An arginine is the most distinctive feature of this site. It stands on an exposed loop of the target, a GIY-YIG nuclease family protein from Cyanophyceae, with an aspartate before it and a lysine and a proline after it. GIY-YIG domains are best known for cutting DNA.

Target sequence: MKQLNLFKDDSTPYHVKKPRLIMGKQELIDWKQRVFNAQRQAMEFREQQSLFDMNSYNVSPLLAVRQADEIDPFSLDRKPFDFYRNPNVGGQCLIYFVIDHGLPIVLYVGETKLSAKQRWGNHDCELYNKRYIELHRKYDLPVAINISFWYDTPTRRSDRLKLEESLIKKFKSPFNKENWALWGQPFCKEAYI

Starting binder, a minibinder of 63 residues: DRLLAEYERAWAIYEDYKNEAKRRFGGGNPGDYNVYETDPEAQRLFEEYDRAFKAWWRSYRAQ

Folding the sequences together gives this model.
Amino acid sequence: MKQLNLFKDDSTPYHVKKPRLIMGKQELIDWKQRVFNAQRQAMEFREQQSLFDMNSYNVSPLLAVRQADEIDPFSLDRKPFDFYRNPNVGGQCLIYFVIDHGLPIVLYVGETKLSAKQRWGNHDCELYNKRYIELHRKYDLPVAINISFWYDTPTRRSDRLKLEESLIKKFKSPFNKENWALWGQPFCKEAYI
Amino acid sequence: DRLLAEYERAWAIYEDYKNEAKRRFGGGNPGDYNVYETDPEAQRLFEEYDRAFKAWWRSYRAQ
Repeated sequence: MKQLNLFKDDSTPYHVKKPRLIMGKQELIDWKQRVFNAQRQAMEFREQQSLFDMNSYNVSPLLAVRQADEIDPFSLDRKPFDFYRNPNVGGQCLIYFVIDHGLPIVLYVGETKLSAKQRWGNHDCELYNKRYIELHRKYDLPVAINISFWYDTPTRRSDRLKLEESLIKKFKSPFNKENWALWGQPFCKEAYI
Repeated sequence: DRLLAEYERAWAIYEDYKNEAKRRFGGGNPGDYNVYETDPEAQRLFEEYDRAFKAWWRSYRAQ
């Protein structure tokens, strides 16, 4: 049993237990700009260094890195976000990107075999996007969540997951858990309490 | 900057149309009503926006 309550001192009350504050309007603008700048830098540097150290890697991870460098999410076929709330898509392996056009940033990277309803029923990603939209509307800021698709993916899921991982690392997409250390979790449920 | 203004306007037109359609036919839910799947005008407006955005993106990338 741990001793958690060693306090016996009424002279040092802590009132730090405040609710987590949501971002202000300028804070949101600045947060988006930081994401945008990081993604621009990642795209620019990758064009010049795609061929380094090919002999030092497993073929599958190296292939995934090269495939990631070929993809421009903002040039792909695109649908509005609400397209994926319905199970109209099936049978095709793909990588998808959740993007915001207001400042063109990749928010989330995912993979699926096109059971889209089962994938888009994931509460964390859908909830993050809903709260992102709500905050922009609160501040009267433009927001346009779209999804783009990359169909030329490995059919083997393990290889497709390696491609997804490479893309998450490249774009540092803030709604992927792998990148929360970089950006925080401003759209988790605690941010709205 | 002309291309930027064009895609911003095209999105605003699509979004206004979608929100009006959701208000009339979607029952007022704050979530998603599938206007895009059911309304050919919403599809057309989204395609206009998509073309305008990609034109701007190509110009931006060429700098």

That arginine is R78 of the target. In the starting model, the binder's third helix lay against it: F46, Y49 and F53 packed there, and D50 formed a salt bridge with it. Further along the same helix, W57 reached the target's D72, F74 and P104, and R61 paired with E47 and D72. Helix 1 met H101 through Y7 and W11, while Y36 on helix 2 touched K79 and P80. The structures are models, and the binding effects were predicted by scoring those modelled interfaces, not measured. Each candidate below changed one residue of the parent sequence, the best design so far.

## Candidate 1: W57L

The first substitution replaced W57, on helix 3 of the binder. The tryptophan packed on the target's D72, F74 and P104 and hydrogen-bonded to D72.

W57L in the binder was expected to lower affinity for the target, so the parent sequence stayed as it was. L57 kept only F74, although the binder's K22 gained a salt bridge with D82 elsewhere. The likely reason is that leucine is smaller than tryptophan and has no polar group to offer D72.

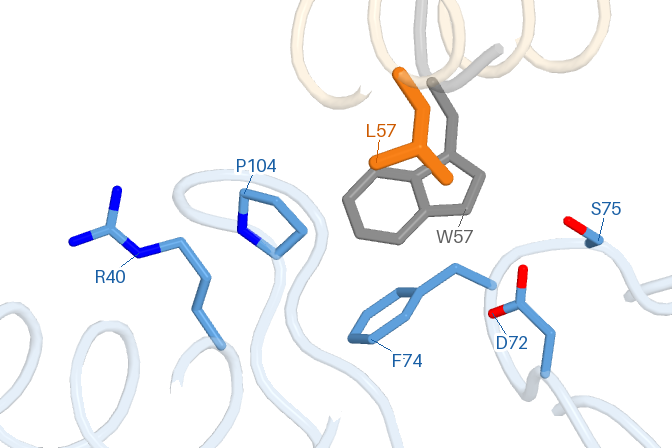
Close-up of W57L, with the old side chain in gray, the new one in orange and target residues including D72, F74 and P104 in blue. Only one of the repeated predictions is pictured each time, with dashes for its possible hydrogen bonds; the text goes by what most predictions agree on, which may be fewer bonds.

## Candidate 2: F53Y

F53, one helical turn before W57, packed on the target's F74, R78, H101 and P104. The substitution kept the ring and added a hydroxyl.

In this model, F53Y appeared to leave the binder worse at binding the target, and it was not kept. Y53 held R78 and H101 but lost F74 and P104. Nearby, K54 exchanged its contacts with S75 and L76 for a salt bridge with D77. The added hydroxyl probably suited the greasy F74 and P104 surface less well than a plain ring.

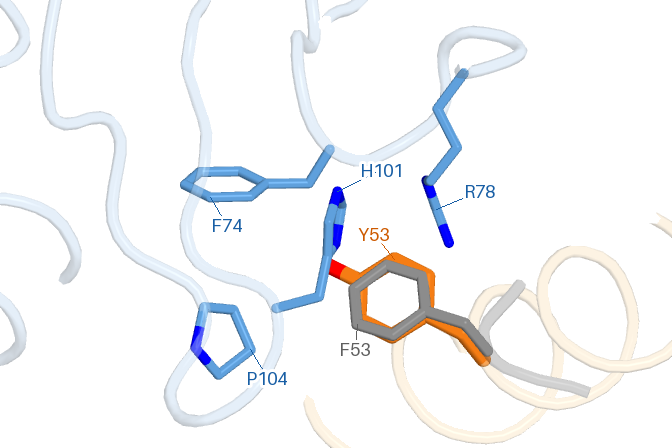
Close-up of F53Y, with the target's F74, R78, H101 and P104.

## Candidate 3: Y49V

Y49 faced the distinctive arginine, packing on the target's R78 and H101 and hydrogen-bonding to R78. Valine is smaller and cannot make that hydrogen bond.

Note on Y49V: predicted binding stayed put, and the parent sequence was retained. V49 made only slight contact with R78. K54 lost its hydrogen bond to the backbone of L76 but gained a salt bridge with D77, which may have offset some of the loss.

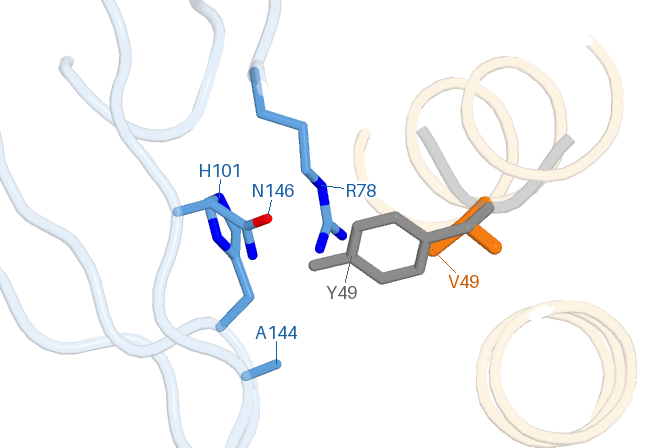
Close-up of Y49V, with the target's R78, H101, A144 and N146.

## Candidate 4: Y33I

Y33, on helix 2, had no steady contact with the target in the parent model. The substitution exchanged its aromatic ring for a branched aliphatic chain.

The Y33I variant showed unchanged predicted binding, and it was not carried forward. I33 also lacked a steady contact, which fits the flat result. K22 gained a salt bridge with the target's D82, with no visible benefit.

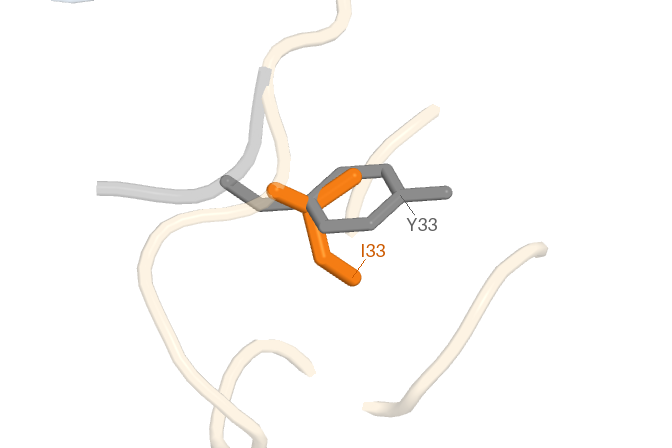
Close-up of Y33I, where no target residue is close enough to be drawn.

## Candidate 5: K54E

K54, on helix 3, packed on the target's S75 and hydrogen-bonded to the backbone of L76. Glutamate reversed its charge.

For the K54E variant, the interface with the target was predicted to bind far worse, and the substitution was dropped. The model gave no dependable placement for the complex, so there were no new contacts to read. A negative charge near the target's D77 is a plausible cause.

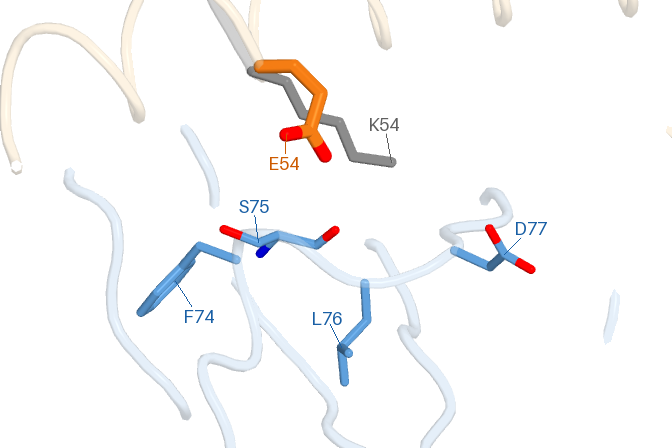
Close-up of K54E, the variant laid onto the earlier design's pose, with the target's F74, S75, L76 and D77.

## Candidate 6: E37Q

E37, on helix 2, packed on the target's F83. Glutamine has a similar size but no charge.

When E37Q was put into the binder, predicted affinity for the target held, and the parent sequence did not change. Q37 moved to N86, packing on it and hydrogen-bonding to its backbone, while the neighboring Y36 lost its hydrogen bond to K79. K18 also came near R137, another positive charge. These gains and losses may have roughly balanced.

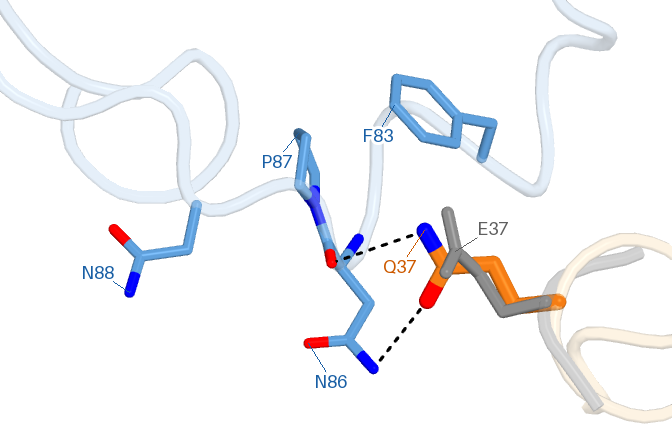
Close-up of E37Q, with the target's F83, N86, P87 and N88.

## Candidate 7: D32R

D32, near the start of helix 2, made only a marginal contact with the target's R85. Arginine reversed the charge there.

D32R in the binder was expected to leave affinity for the target intact, and it was not adopted. R32 found no steady contact. With so little touching the target before or after, the side chain probably mattered little here.

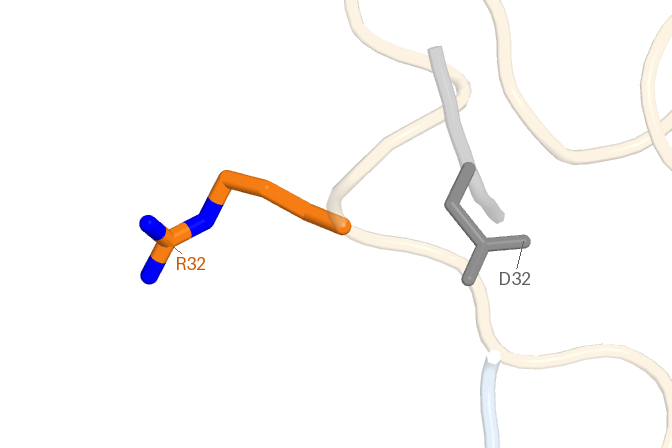
Close-up of D32R, the old binder laid onto the new pose, with no target residue close enough to be drawn.

## Candidate 8: W57H

This candidate returned to W57, with its packing on D72, F74 and P104 and its hydrogen bond to D72. Histidine kept an aromatic ring, but a smaller and more polar one.

In this model, W57H appeared to leave the binder much worse at binding the target, so the tryptophan stayed. The complex had no reliable modelled pose, and its contacts could not be compared. As with leucine, lost bulk is a likely factor.

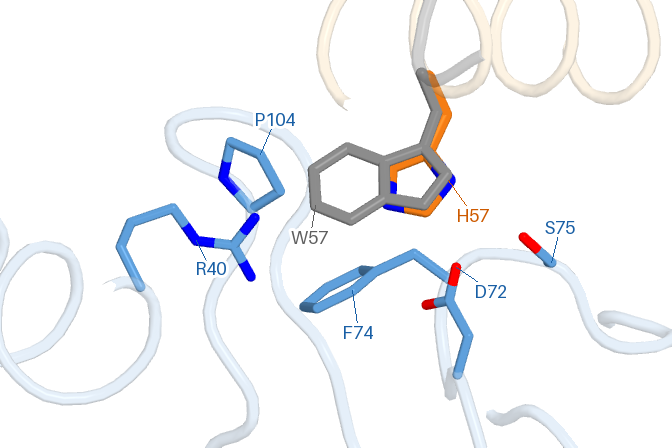
Close-up of W57H, the variant laid onto the earlier design's pose, with the target's R40, D72, F74, S75 and P104.

## Candidate 9: F46L

F46, at the early end of helix 3's contact surface, packed on the target's R78, K79, P80 and N146. Leucine stayed hydrophobic but gave up the ring.

Note on F46L: predicted binding went down sharply, and the phenylalanine was kept. No trustworthy pose emerged, so the contacts cannot show what failed. The smaller, non-aromatic side chain may have covered this surface less well.

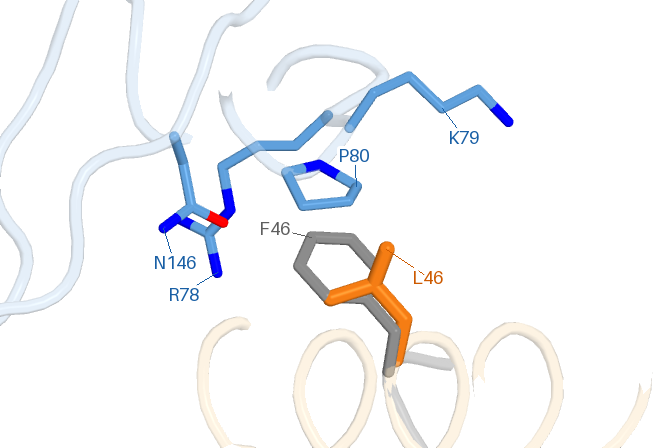
Close-up of F46L, the variant laid onto the earlier design's pose, with the target's R78, K79, P80 and N146.

## Candidate 10: N34T

N34, on helix 2, only grazed the target's D82 and N86. Threonine is also small and polar.

The N34T variant showed better predicted binding and became the new parent sequence. T34 itself had no steady contact. Elsewhere, W11 gained packing on P142, Y33 packed on P80, and the backbone of D32 hydrogen-bonded to D82, while Y49 lost its packing on H101. The gain may have come through these neighbors, but the contacts do not show how threonine caused it.

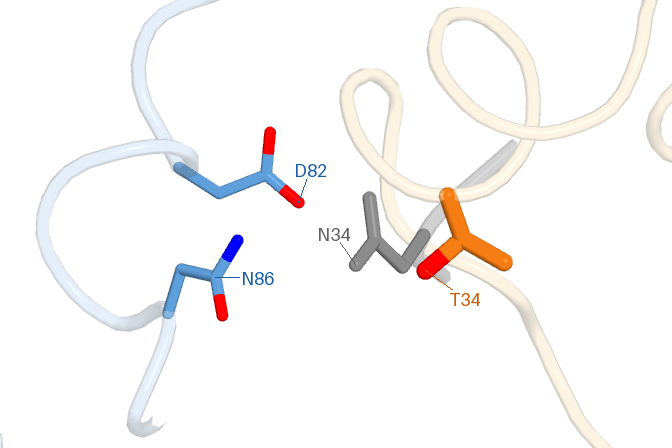
Close-up of N34T, with the target's D82 and N86.

## Candidate 11: K54Y

With N34T in place, K54 was tested again. It still packed on S75 and hydrogen-bonded to the backbone of L76. Tyrosine offered an aromatic ring and a hydroxyl but no positive charge.

For the K54Y variant, the interface with the target was predicted to bind far worse, and the lysine remained. Again the model settled on no dependable pose. Both failed substitutions removed the positive charge beside D77, which probably contributed.

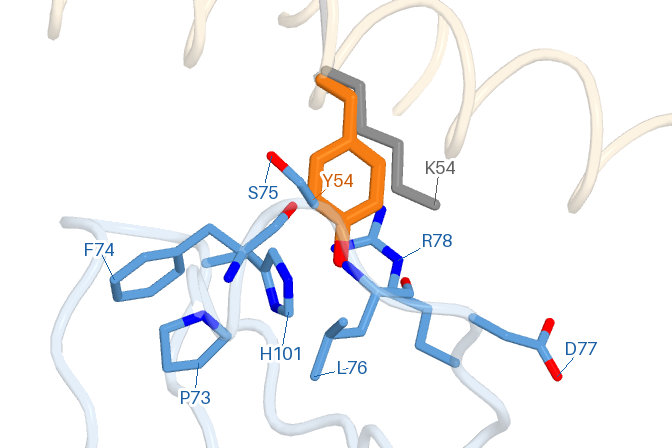
Close-up of K54Y, the variant laid onto the earlier design's pose, with target residues including S75, L76, D77 and R78.

## Candidate 12: Y7R

Y7, on helix 1, hydrogen-bonded to the backbone of the target's H101. Arginine is long, polar and charged.

When Y7R was put into the binder, predicted affinity for the target held, and the parent sequence was unchanged. R7 hydrogen-bonded to the backbone of G102 instead, while W11 lost P142 and Y33 lost a hydrogen bond to N86. The replacement hydrogen bond may have made up for the tyrosine's.

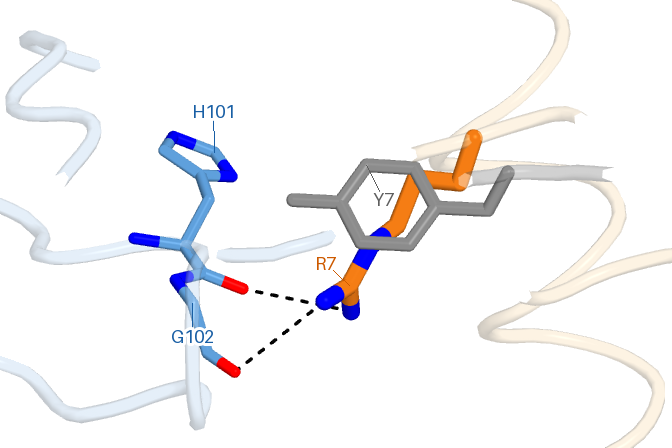
Close-up of Y7R, with the target's H101 and G102.

## Candidate 13: R61Y

R61, near the end of helix 3, made salt bridges with the target's E47 and D72. Tyrosine removed the charge.

R61Y in the binder was expected to lower affinity for the target, and it was rejected. Y61 had no steady contact, and W57 lost both its packing on D72 and its hydrogen bond to it. A neutral side chain cannot form salt bridges with these acids, which likely explains at least part of the loss.

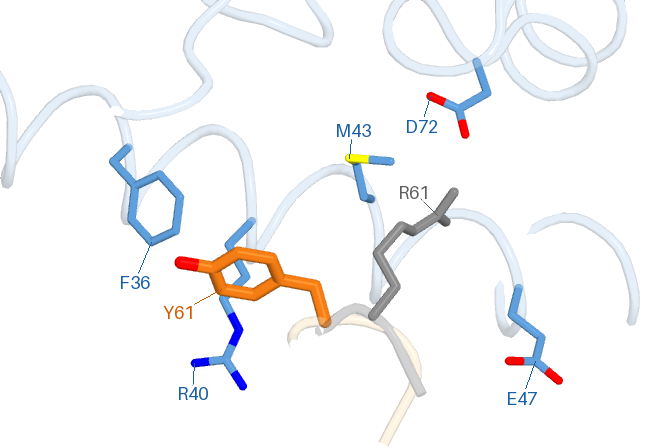
Close-up of R61Y, with the target's F36, R40, M43, E47 and D72.

## Candidate 14: Y36F

Y36, on helix 2, packed on the target's K79 and P80. Phenylalanine kept the ring and dropped the hydroxyl.

In this model, Y36F appeared to leave the binder worse at binding the target, so the tyrosine stayed. F36 lost its steady contacts, and Y33 lost its packing on P80 and its backbone hydrogen bond to D82. The lost polar group may have mattered, though the contacts do not explain why the ring moved away.

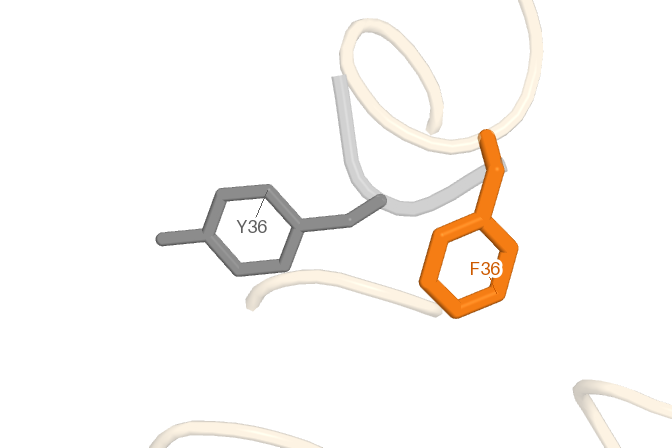
Close-up of Y36F, the old binder laid onto the new pose, with no target residue close enough to be drawn.

## Candidate 15: Y7N

The next substitution put asparagine at Y7, whose hydrogen bond reached the backbone of H101. Asparagine is polar but much shorter.

Note on Y7N: predicted binding went down, and the parent sequence held. N7 had only a weak contact with H101. W11 and Y33 lost packing on P142 and P80, despite a new W11 hydrogen bond to the backbone of V143, a salt bridge from E15 to R137, and Y49 packing on H101. Asparagine was probably too short to replace what tyrosine or arginine could reach.

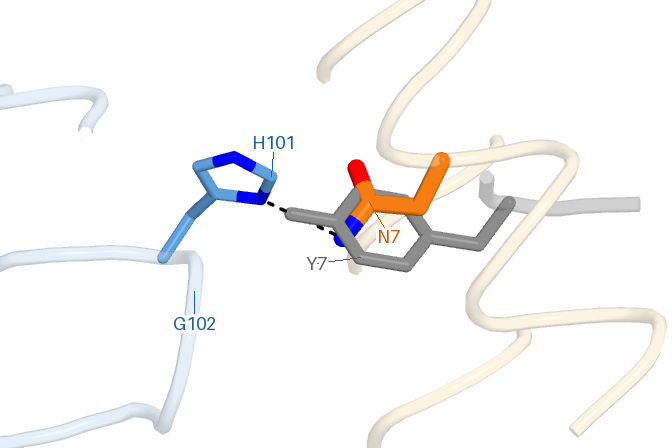
Close-up of Y7N, with the target's H101 and G102.

## Candidate 16: R61K

R61 was tested again, this time with lysine, which preserved the positive charge. The arginine paired with both E47 and D72.

The R61K variant showed unchanged predicted binding, and the arginine was retained. K61 kept the salt bridge with D72 but not the one with E47. Together with R61Y, this suggests that positive charge matters more here than arginine itself.

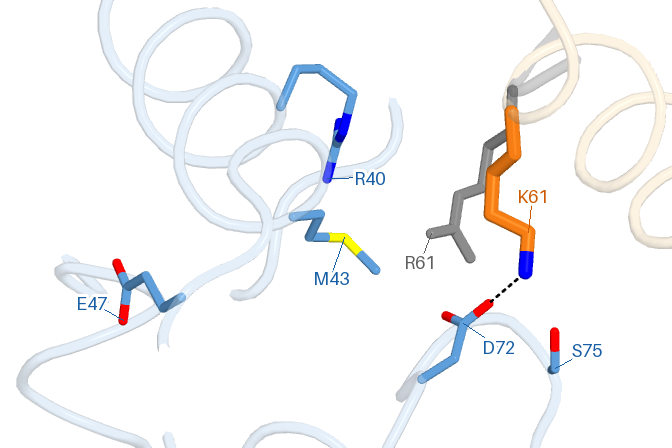
Close-up of R61K, with the target's R40, M43, E47, D72 and S75.

## Candidate 17: Y49S

In the current parent model, Y49 hydrogen-bonded to the target's N146. Serine is far smaller but still polar.

For the Y49S variant, the interface with the target was predicted to bind better, and the substitution was carried forward. S49 hydrogen-bonded to R78, Y7 packed on H101, and K54 gained a salt bridge with D77. Against that, W11 lost P142 and D50 came near D77, a like charge. A small polar residue may suit the space beside R78.

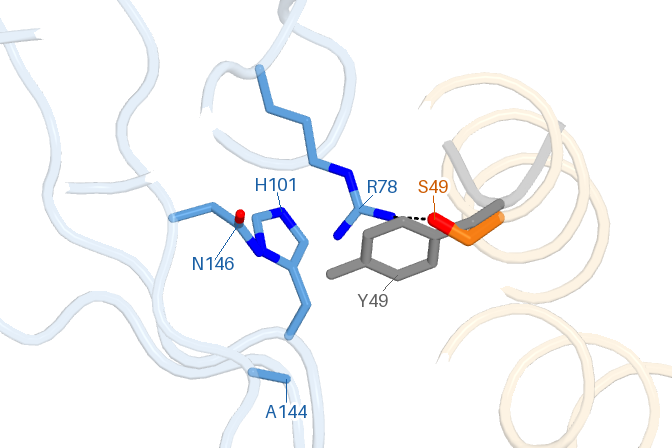
Close-up of Y49S, with the target's R78, H101, A144 and N146.

## The best design and what this target wants

The best design overall carried N34T and Y49S, and its predicted binding was far better than that of the starting binder.

Final binder: DRLLAEYERAWAIYEDYKNEAKRRFGGGNPGDYTVYETDPEAQRLFEESDRAFKAWWRSYRAQ

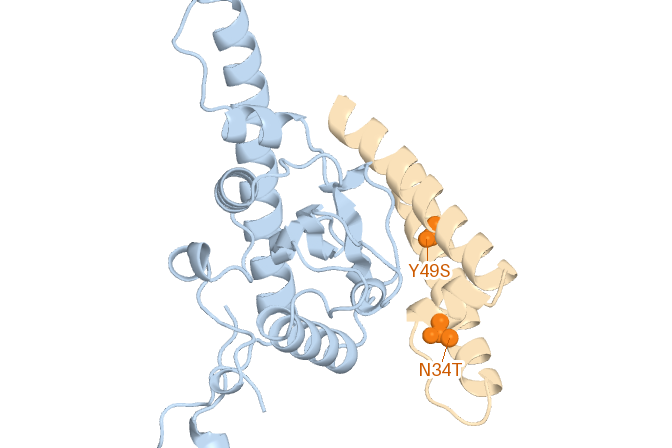
The whole final complex, with the target in pale blue, the binder in pale orange and the side chains that differ from the start as orange spheres.

The predictions favor a third helix that carries most of the interface. Position 57 wants tryptophan's bulk against F74 and P104, with its hydrogen bond to D72; leucine and histidine both fell short. Position 53 wants a plain phenylalanine, and position 46 also favors phenylalanine over leucine. Position 54 wants lysine near S75, L76 and D77, and both glutamate and tyrosine should be avoided. Position 61 wants a positive charge facing D72, which either arginine or lysine supplies.

Beside R78, position 49 tolerated valine in the original parent and favored serine after N34T. Because the backgrounds differed, the advantage of serine over valine remains tentative. D50's salt bridge with R78 looks useful but was never tested.

On the other helices, position 36 favors tyrosine over phenylalanine near K79 and P80. Position 7 accepts tyrosine or arginine, which can reach the H101 and G102 backbone, but not the shorter asparagine. Threonine at position 34 is favored for reasons the contacts leave open. Substitutions at 32, 33 and 37 changed little, but they were tried only before N34T, after which Y33 took on more contacts, so its neutrality may no longer hold.